The target is an ArsR family transcriptional regulator, possibly a single domain of the full protein. The site combines a helical face, strand residues with an adjoining loop, and the N-terminal tail. All structures and binding effects described here come from calculation, not experiment.

Target sequence: MAQFFHPSREDMSLTAVLAALGDPARMGIMRKLMNAQDGQNCGSVAPCNDMPRSTLSNHLRILREAGLIRTHKQGVENINTVRADDLEARFPGLLDKIMSLCPIASADHGAPRS

Starting minibinder, 86 residues: SWVYDEVEFDGKLYALLADDENPERLTVVNADTGEILYEFNLDGKDAFLQVVDGEAYLFIGEYSPYDSAVYEEAYRNYPENGIRLQ

The predicted pose of the binder on its target:
């Protein structure tokens, strides 16, 4: 079993969480994982279809080491889940607020009207 | 460095480590001794570790993260394409 590093709840830092989420690709990965967790395929490790595997793995590592996700190997698959309970306990309301401020529909991201 | 993959069998542990600065650069180590066995670049491919017939192998190839069956097919059907670890 691959042993991935995960910080404890109390060792999670706000700056590490914010730095991990300060990347459009990692925000997209988090959104896919949050949507999949509620009844979708929990075994999927690749939320982005045309991203190179090494790039995806590095993004996942950054999210994992900030405490945003948990990864464990099951057979040949890496299963990623959002650490929602830990994040809510450590930073109440933070993840939901951040994700709400980056809406997909307004996000052609290039031209919002105020 | 960070763990990209690992395999443990018969009390032995091998790890595939990725470089912090360049995740395309991977190193296979005997995790028990720290010995570096291989170092290579992925060059857009993927790699994984697996045990086949009591031997640990490194596989490098055009594997899809969306289809774990291609990983399983590689080590089950084409173990000779793997690199045997000590």
């Amino acid at each position: 079993m691959a042993q991935f590093f995960h910080p404890s709840r109390e060792d999670m830092s706000l700056t590490a969480v914010l730095a991990a989420l300060g990347d459009p690709a990692r925000m997209g990965i988090m959104r896919k994982l949050m949507n999949a967790q509620d009844g979708q395929n929990c075994g999927s490790v690749a939320p982005c279809n045309d991203m190179p595997r090494s790039t995806l793995s590095n993004h996942l590592r950054i999210l994992r080491e900030a405490g945003l996700i948990r990864t464990h190997k099951q057979g040949v698959e890496n299963i990623n889940t959002v650490r929602a309970d830990d994040l809510e306990a450590r930073f109440p309301g933070l993840l939901d607020k951040i994700m709400s401020l980056c809406p997909i529909a307004s996000a052609d991201h290039g031209a919002p009207r105020s | 460095s960070w763990v990209y993959d690992e395999v443990e069998f018969d009390g032995k542990l091998y790890a595939l480590l990725a470089d912090d600065e360049n995740p395309e650069r991977l190193t296979v180590v005997n995790a028990d001794t720290g010995e570096i066995l291989y170092e290579f670049n992925l060059d857009g491919k993927d790699a994984f570790l697996q045990v086949v017939d009591g031997e640990a192998y490194l596989f490098i190839g055009e594997y899809s993260p969306y289809d774990s069956a291609v990983y399983e097919e590689a080590y089950r059907n084409y173990p000779e394409n793997g690199i045997r670890l000590q």

At the start, the binder's first strand lays W2 and Y4 against the target helix carrying S54, S57, N58 and R61. Binder D5 and D46 form salt bridges with target K73 and R53, respectively, and the binder's helix meets target V76 and E77.

The first step makes E6→L in the first strand and Q50→L in the fifth, and predicted affinity increases. Binder E6 touches only target Q3, whereas the leucine also reaches F4. Binder Q50 grazes target V76, while L50 rests against both G75 and V76. Replacing polar side chains beside exposed hydrophobic groups plausibly buries more nonpolar surface, though the two contributions cannot be separated. Both leucines are kept, and this design becomes the incumbent.

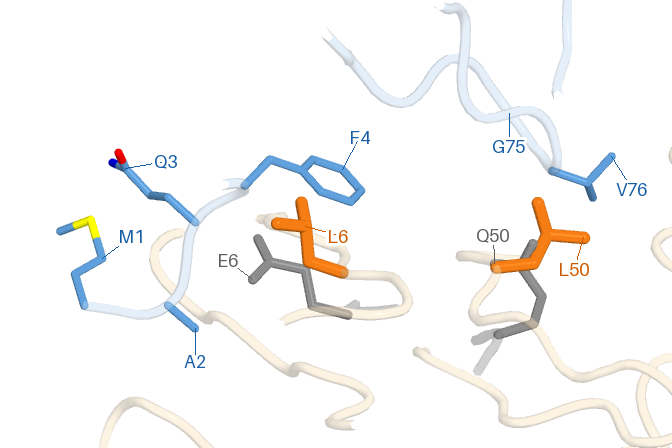
E6→L and Q50→L, with old side chains in gray, new ones in orange, and target residues including Q3, F4, G75 and V76 in blue. Only one of the repeated predictions is pictured each time, with dashes for its possible hydrogen bonds; only those that persist from model to model count as bonds in the text.

The next step combines L6→Q with two loop mutations, E24→N and P65→Y, and is disfavored by the calculation. Binder Q6 retains target Q3 and F4 and adds a hydrogen bond to the F4 backbone, but N24 loses the glutamate's hold on target S54. Binder Y65 spreads across target C42, G43, R53 and L56, giving up the proline's backbone hydrogen bond to target N41. The new contacts apparently do not repay the losses, and the incumbent stays.

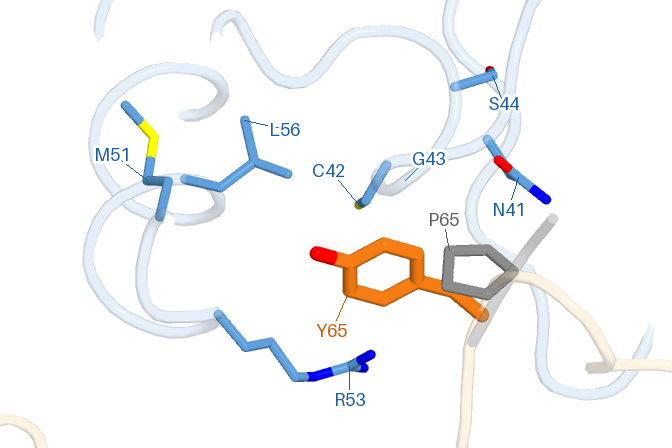
P65→Y beside target N41, C42, G43, R53 and L56.

With V3→F in the first strand and A69→R in the helix, the binder is predicted to bind far more weakly. In the incumbent, V3 sits against target F4 and A69 just reaches target E77. An arginine might be expected to pair with that glutamate, but the variant has no reliable placement on the target. Either larger side chain could be difficult to accommodate.

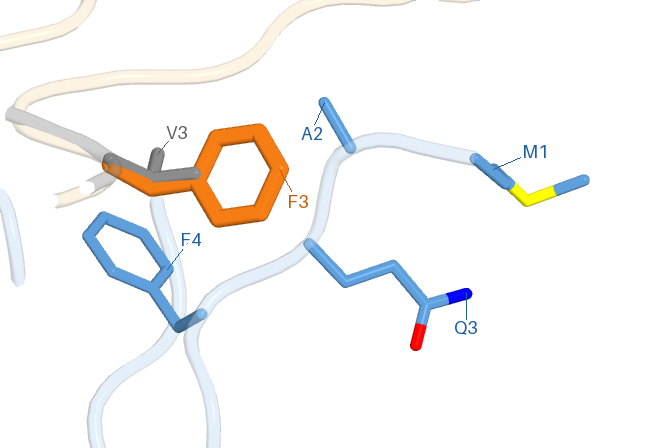
V3→F near target Q3 and F4, with the variant laid onto the incumbent's pose.

Pairing V3→A with the loop mutation L42→F sharply decreases predicted affinity. Alanine offers target F4 less surface than valine, while phenylalanine adds bulk where binder L42 only brushes target S54. The modelled binding mode is uncertain, so neither explanation can be checked, and both mutations are dropped.

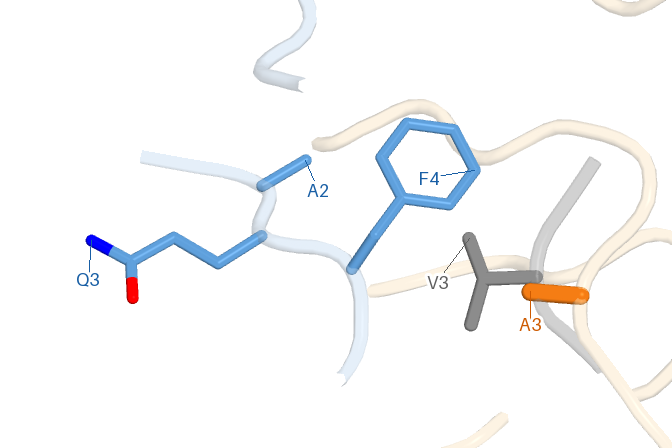
V3→A next to target A2, Q3 and F4.

L42→V and P65→L, both in loops, give a design predicted to bind more weakly. Neither new residue keeps a steady contact: position 42 loses its light touch on target S54, and position 65 loses target N41 and G43. Both replacements of P65 remove the backbone hydrogen bond to target N41, which suggests that proline's rigidity helps position this loop, although neither is tested alone.

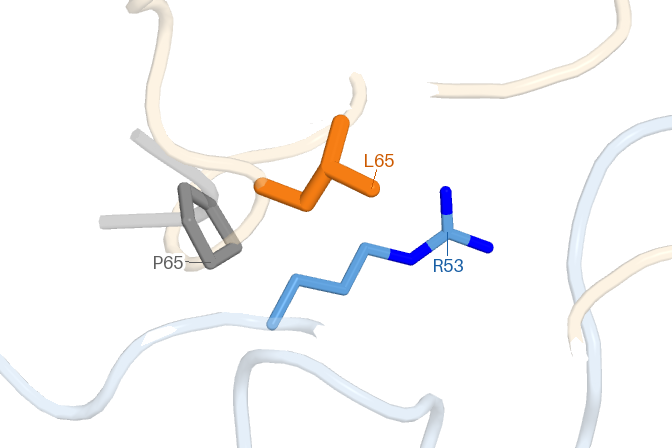
P65→L near target R53, with the old binder laid onto the new pose.

The neighboring first-strand mutations V3→M and Y4→W are strongly disfavored by the calculation. The original residues meet target F4 and S57, respectively, and the variant finds no convincing pose. Smaller, aromatic and flexible replacements for binder V3 have now all accompanied large predicted losses. Valine's compact, strand-favoring shape may matter, but each replacement has a partner mutation that could be responsible.

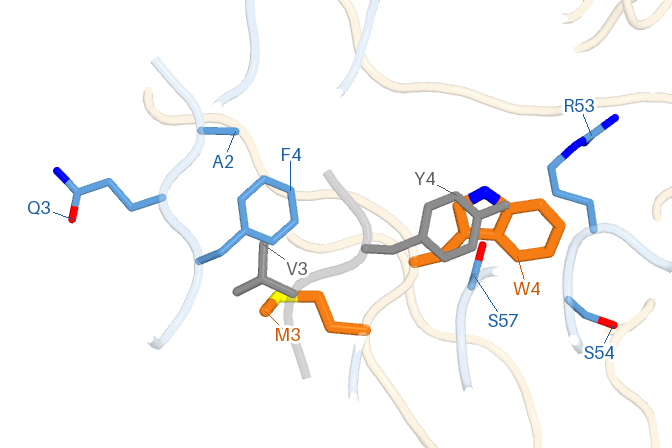
Y4→W and V3→M with target F4, R53, S54 and S57.

The following step brings together W2→Y in the first strand, Y66→F in a loop and E72→R in the helix, and the calculation favors it. Binder Y2 keeps target N58 and R61 but gives up S57, and the ring at position 66 moves from target S44 to N49. Binder R72 loses target G75 but stays against V76 and hydrogen-bonds to its backbone, despite lying near the like charge of target R53.

Elsewhere, binder D5 gains a hydrogen bond to target N78, the L6 backbone gains one to target K73, and binder E73 meets target V76. A few packing contacts disappear, including binder L50 with target G75. The added hydrogen bonds around the target's strands may explain the result, but no single mutation can take the credit. All three enter the incumbent.

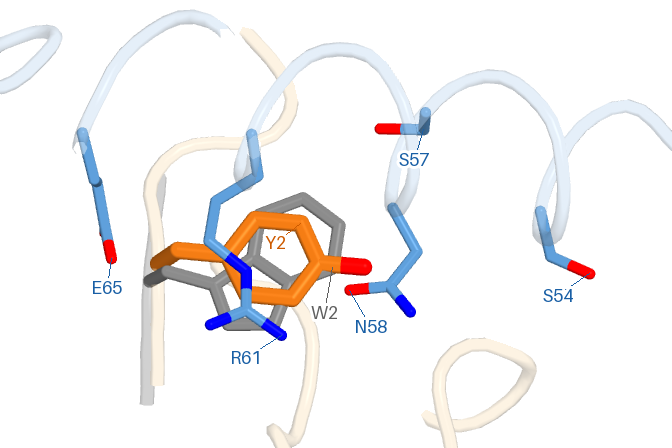
W2→Y against target S57, N58 and R61.

Predicted affinity decreases steeply with L6→K and A69→P, and the mutations are discarded. Binder L6 lies against target Q3 and F4 and bonds through its backbone to K73, while binder A69 touches target E77. No dependable pose remains. Lysine brings charge to a partly hydrophobic patch, and proline can distort a helix by removing a backbone hydrogen-bond donor, so either could be at fault.

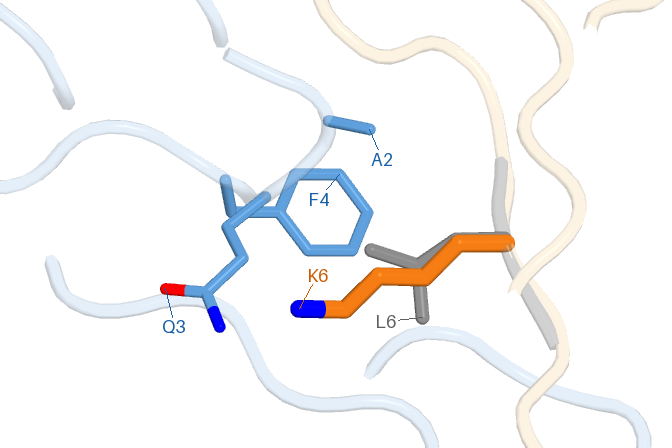
L6→K by target Q3 and F4, with the variant laid onto the incumbent's pose.

Y2→H, together with R76→V in the binder's helix, is predicted to bind much more weakly. Binder Y2 covers target N58 and R61, whereas binder R76 only skims target G75 and V76. Histidine provides a smaller ring for the target's arginine to lie against, and valine is a poor helix former. Both explanations are tentative because the variant's position on the target is unresolved.

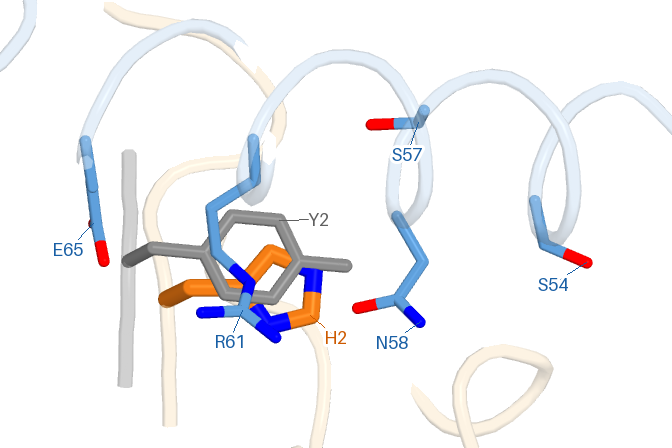
Y2→H facing target N58 and R61.

The calculation heavily disfavors P23→A in a loop combined with S68→N in the helix. Binder P23 nestles against target S54 and N58, and binder S68 hydrogen-bonds to target E77. Alanine may loosen the loop, and asparagine, though also a hydrogen-bond donor, has a different reach from serine. No trustworthy complex emerges to tell these effects apart, and the incumbent stands.

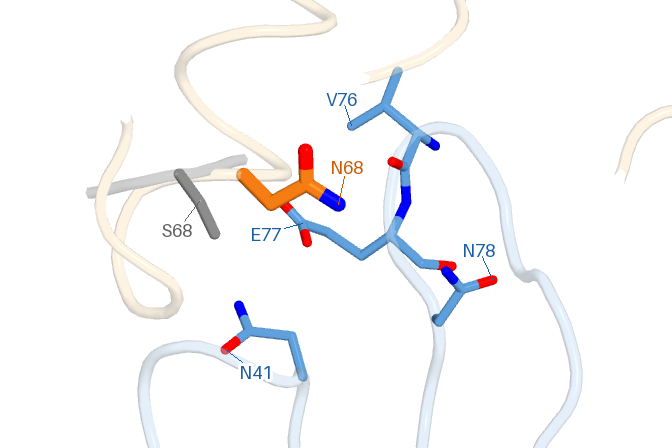
S68→N near target V76, E77 and N78, with the variant laid onto the incumbent's pose.

For L13→T in the second strand and E24→D in a loop, predicted affinity increases. Threonine, like leucine, makes only glancing contact with target A2. The shorter aspartate gives up the hydrogen bond to target S54 and hardly reaches it, while binder L42 settles more closely against that serine. These contacts do little to explain the gain, but they indicate that the hydrogen bond from position 24 is dispensable. Both mutations are carried forward.

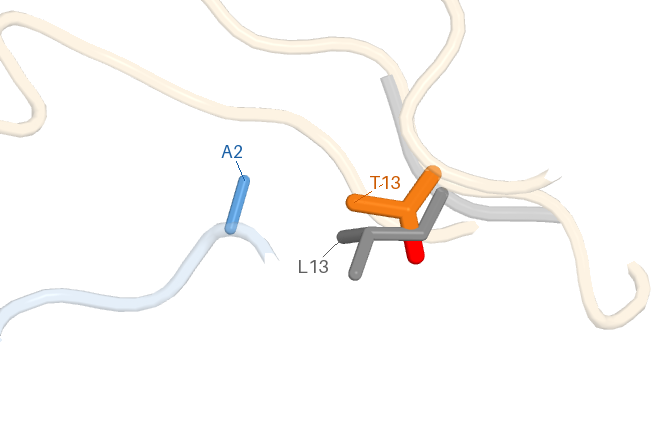
L13→T beside target A2.

Two loop mutations, A31→R and L42→S, produce a large decrease in predicted affinity. Binder A31 sits at the fringe of target M1 and A2, and L42 now lies against target S54. The variant cannot be placed with confidence. Arginine may crowd the target's tail, or serine may remove useful packing; phenylalanine, valine and serine at position 42 all appear in disfavored pairs, consistent with a preference for leucine's shape.

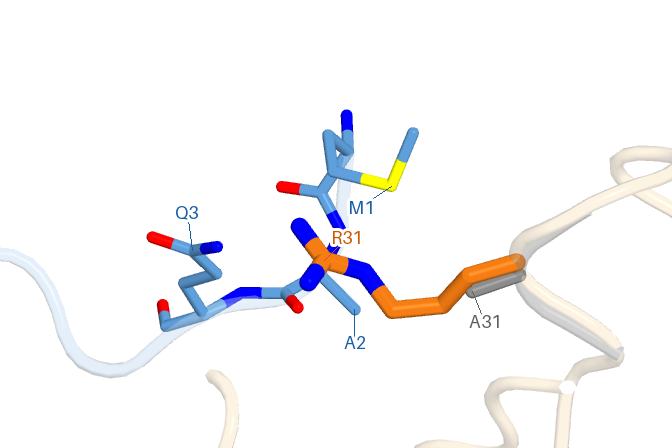
A31→R near target M1 and A2, with the variant laid onto the incumbent's pose.

A step with the loop mutations D24→I and Y63→F is predicted to bind far more weakly. The local changes look harmless: binder I24 still grazes target S54, and F63 keeps target R53 while adding P52. Farther away, binder L6 loses its backbone hydrogen bond to target K73, R72 loses its bond to the target V76 backbone, and P65 leaves target N49. These losses may account for the decline, though how the mutations cause them is unclear. Neither is kept.

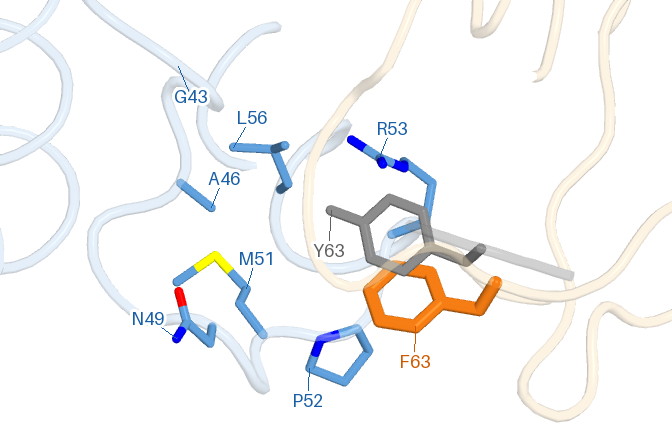
Y63→F alongside target P52 and R53.

Y4→L in the first strand with A69→Q in the helix is also strongly disfavored. Binder Y4 spans target R53 and S57, and A69 lightly touches target V76 and E77. Leucine cannot offer arginine a flat aromatic face, and glutamine needs more room than alanine. Either might explain why the variant lacks a well-defined pose.

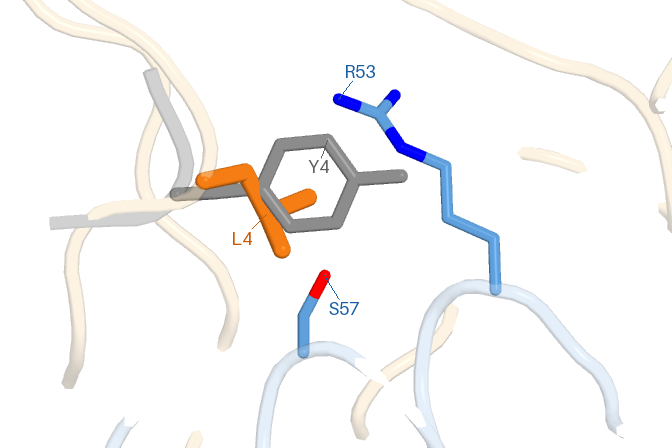
Y4→L with target R53 and S57.

When A69→Q is paired instead with the loop mutation Y63→P, predicted affinity again decreases greatly. Proline removes the ring that binder Y63 holds against target R53 and constrains the backbone, and no credible pose results. Every variant at binder position 69, whether arginine, proline or glutamine, shares this outcome. A small, helix-friendly residue may be needed there, although the partner mutations leave that unproven.

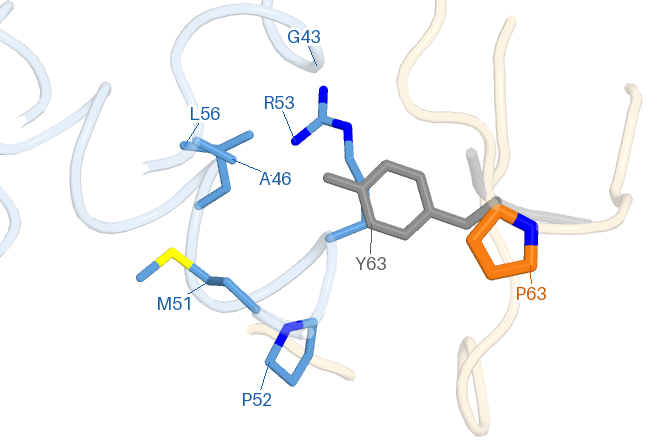
Y63→P near target P52 and R53, with the variant laid onto the incumbent's pose.

With D46→K in the fifth strand and E73→Q in the helix, the design is predicted to bind much more weakly. Binder D46 forms a salt bridge with target R53, and binder E73 leans on target V76. The variant has no reliable binding mode. Turning an attractive charge pair into a repulsive one is the likelier cause, since glutamine preserves glutamate's shape, but the two are not tested separately.

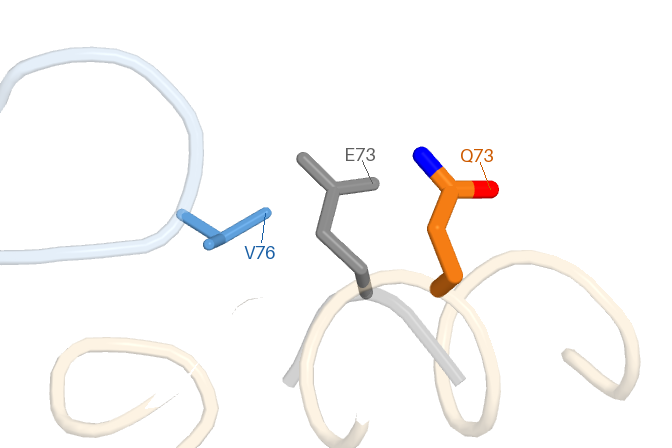
E73→Q beside target V76, with the variant laid onto the incumbent's pose.

The best design overall is the incumbent formed by L13→T and E24→D, which also carries W2→Y, E6→L, Q50→L, Y66→F and E72→R. It is predicted to bind far more tightly than the starting design, and its modelled interface is confident.

Final sequence: SYVYDLVEFDGKTYALLADDENPDRLTVVNADTGEILYEFNLDGKDAFLLVVDGEAYLFIGEYSPFDSAVYREAYRNYPENGIRLQ

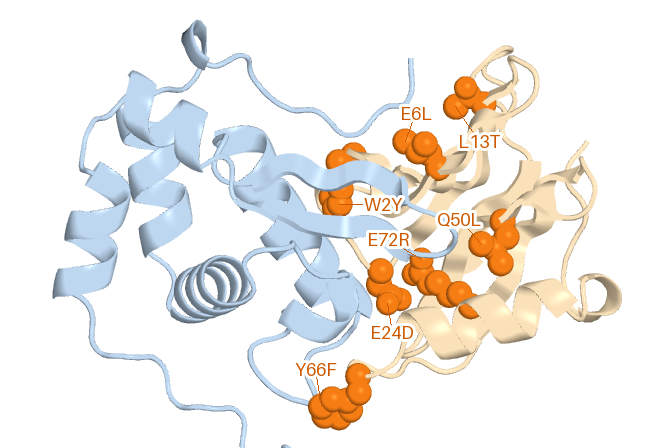
The whole final complex, with the target in pale blue, the binder in pale orange, and side chains that differ from the start as orange spheres.

Against this target, the predictions favor a binder whose first strand ties the site together: tyrosines at positions 2 and 4 along target R53, S57, N58 and R61, compact hydrophobic V3 and L6 against target F4, and an acidic D5 for target K73 and N78. Target R53 is best served by an acidic residue at binder position 46 and a tyrosine at 63. Target V76 is covered by binder L50 and the side chains of R72 and E73. Backbone hydrogen bonds from binder L6 and L49 to target K73, and the bond from binder R72 to the target V76 backbone, appear worth preserving. In the loops, the favored design keeps binder P23 and L42 at target S54, and P65 and F66 at target N49.

The calculations argue against reversing the charge at binder position 46, putting charge at 6, reshaping 3, 4 or 42, replacing proline at 23 or 65, or going beyond alanine at 69. Because every step changes at least two residues, these preferences rest on combinations and are inferences for any single position.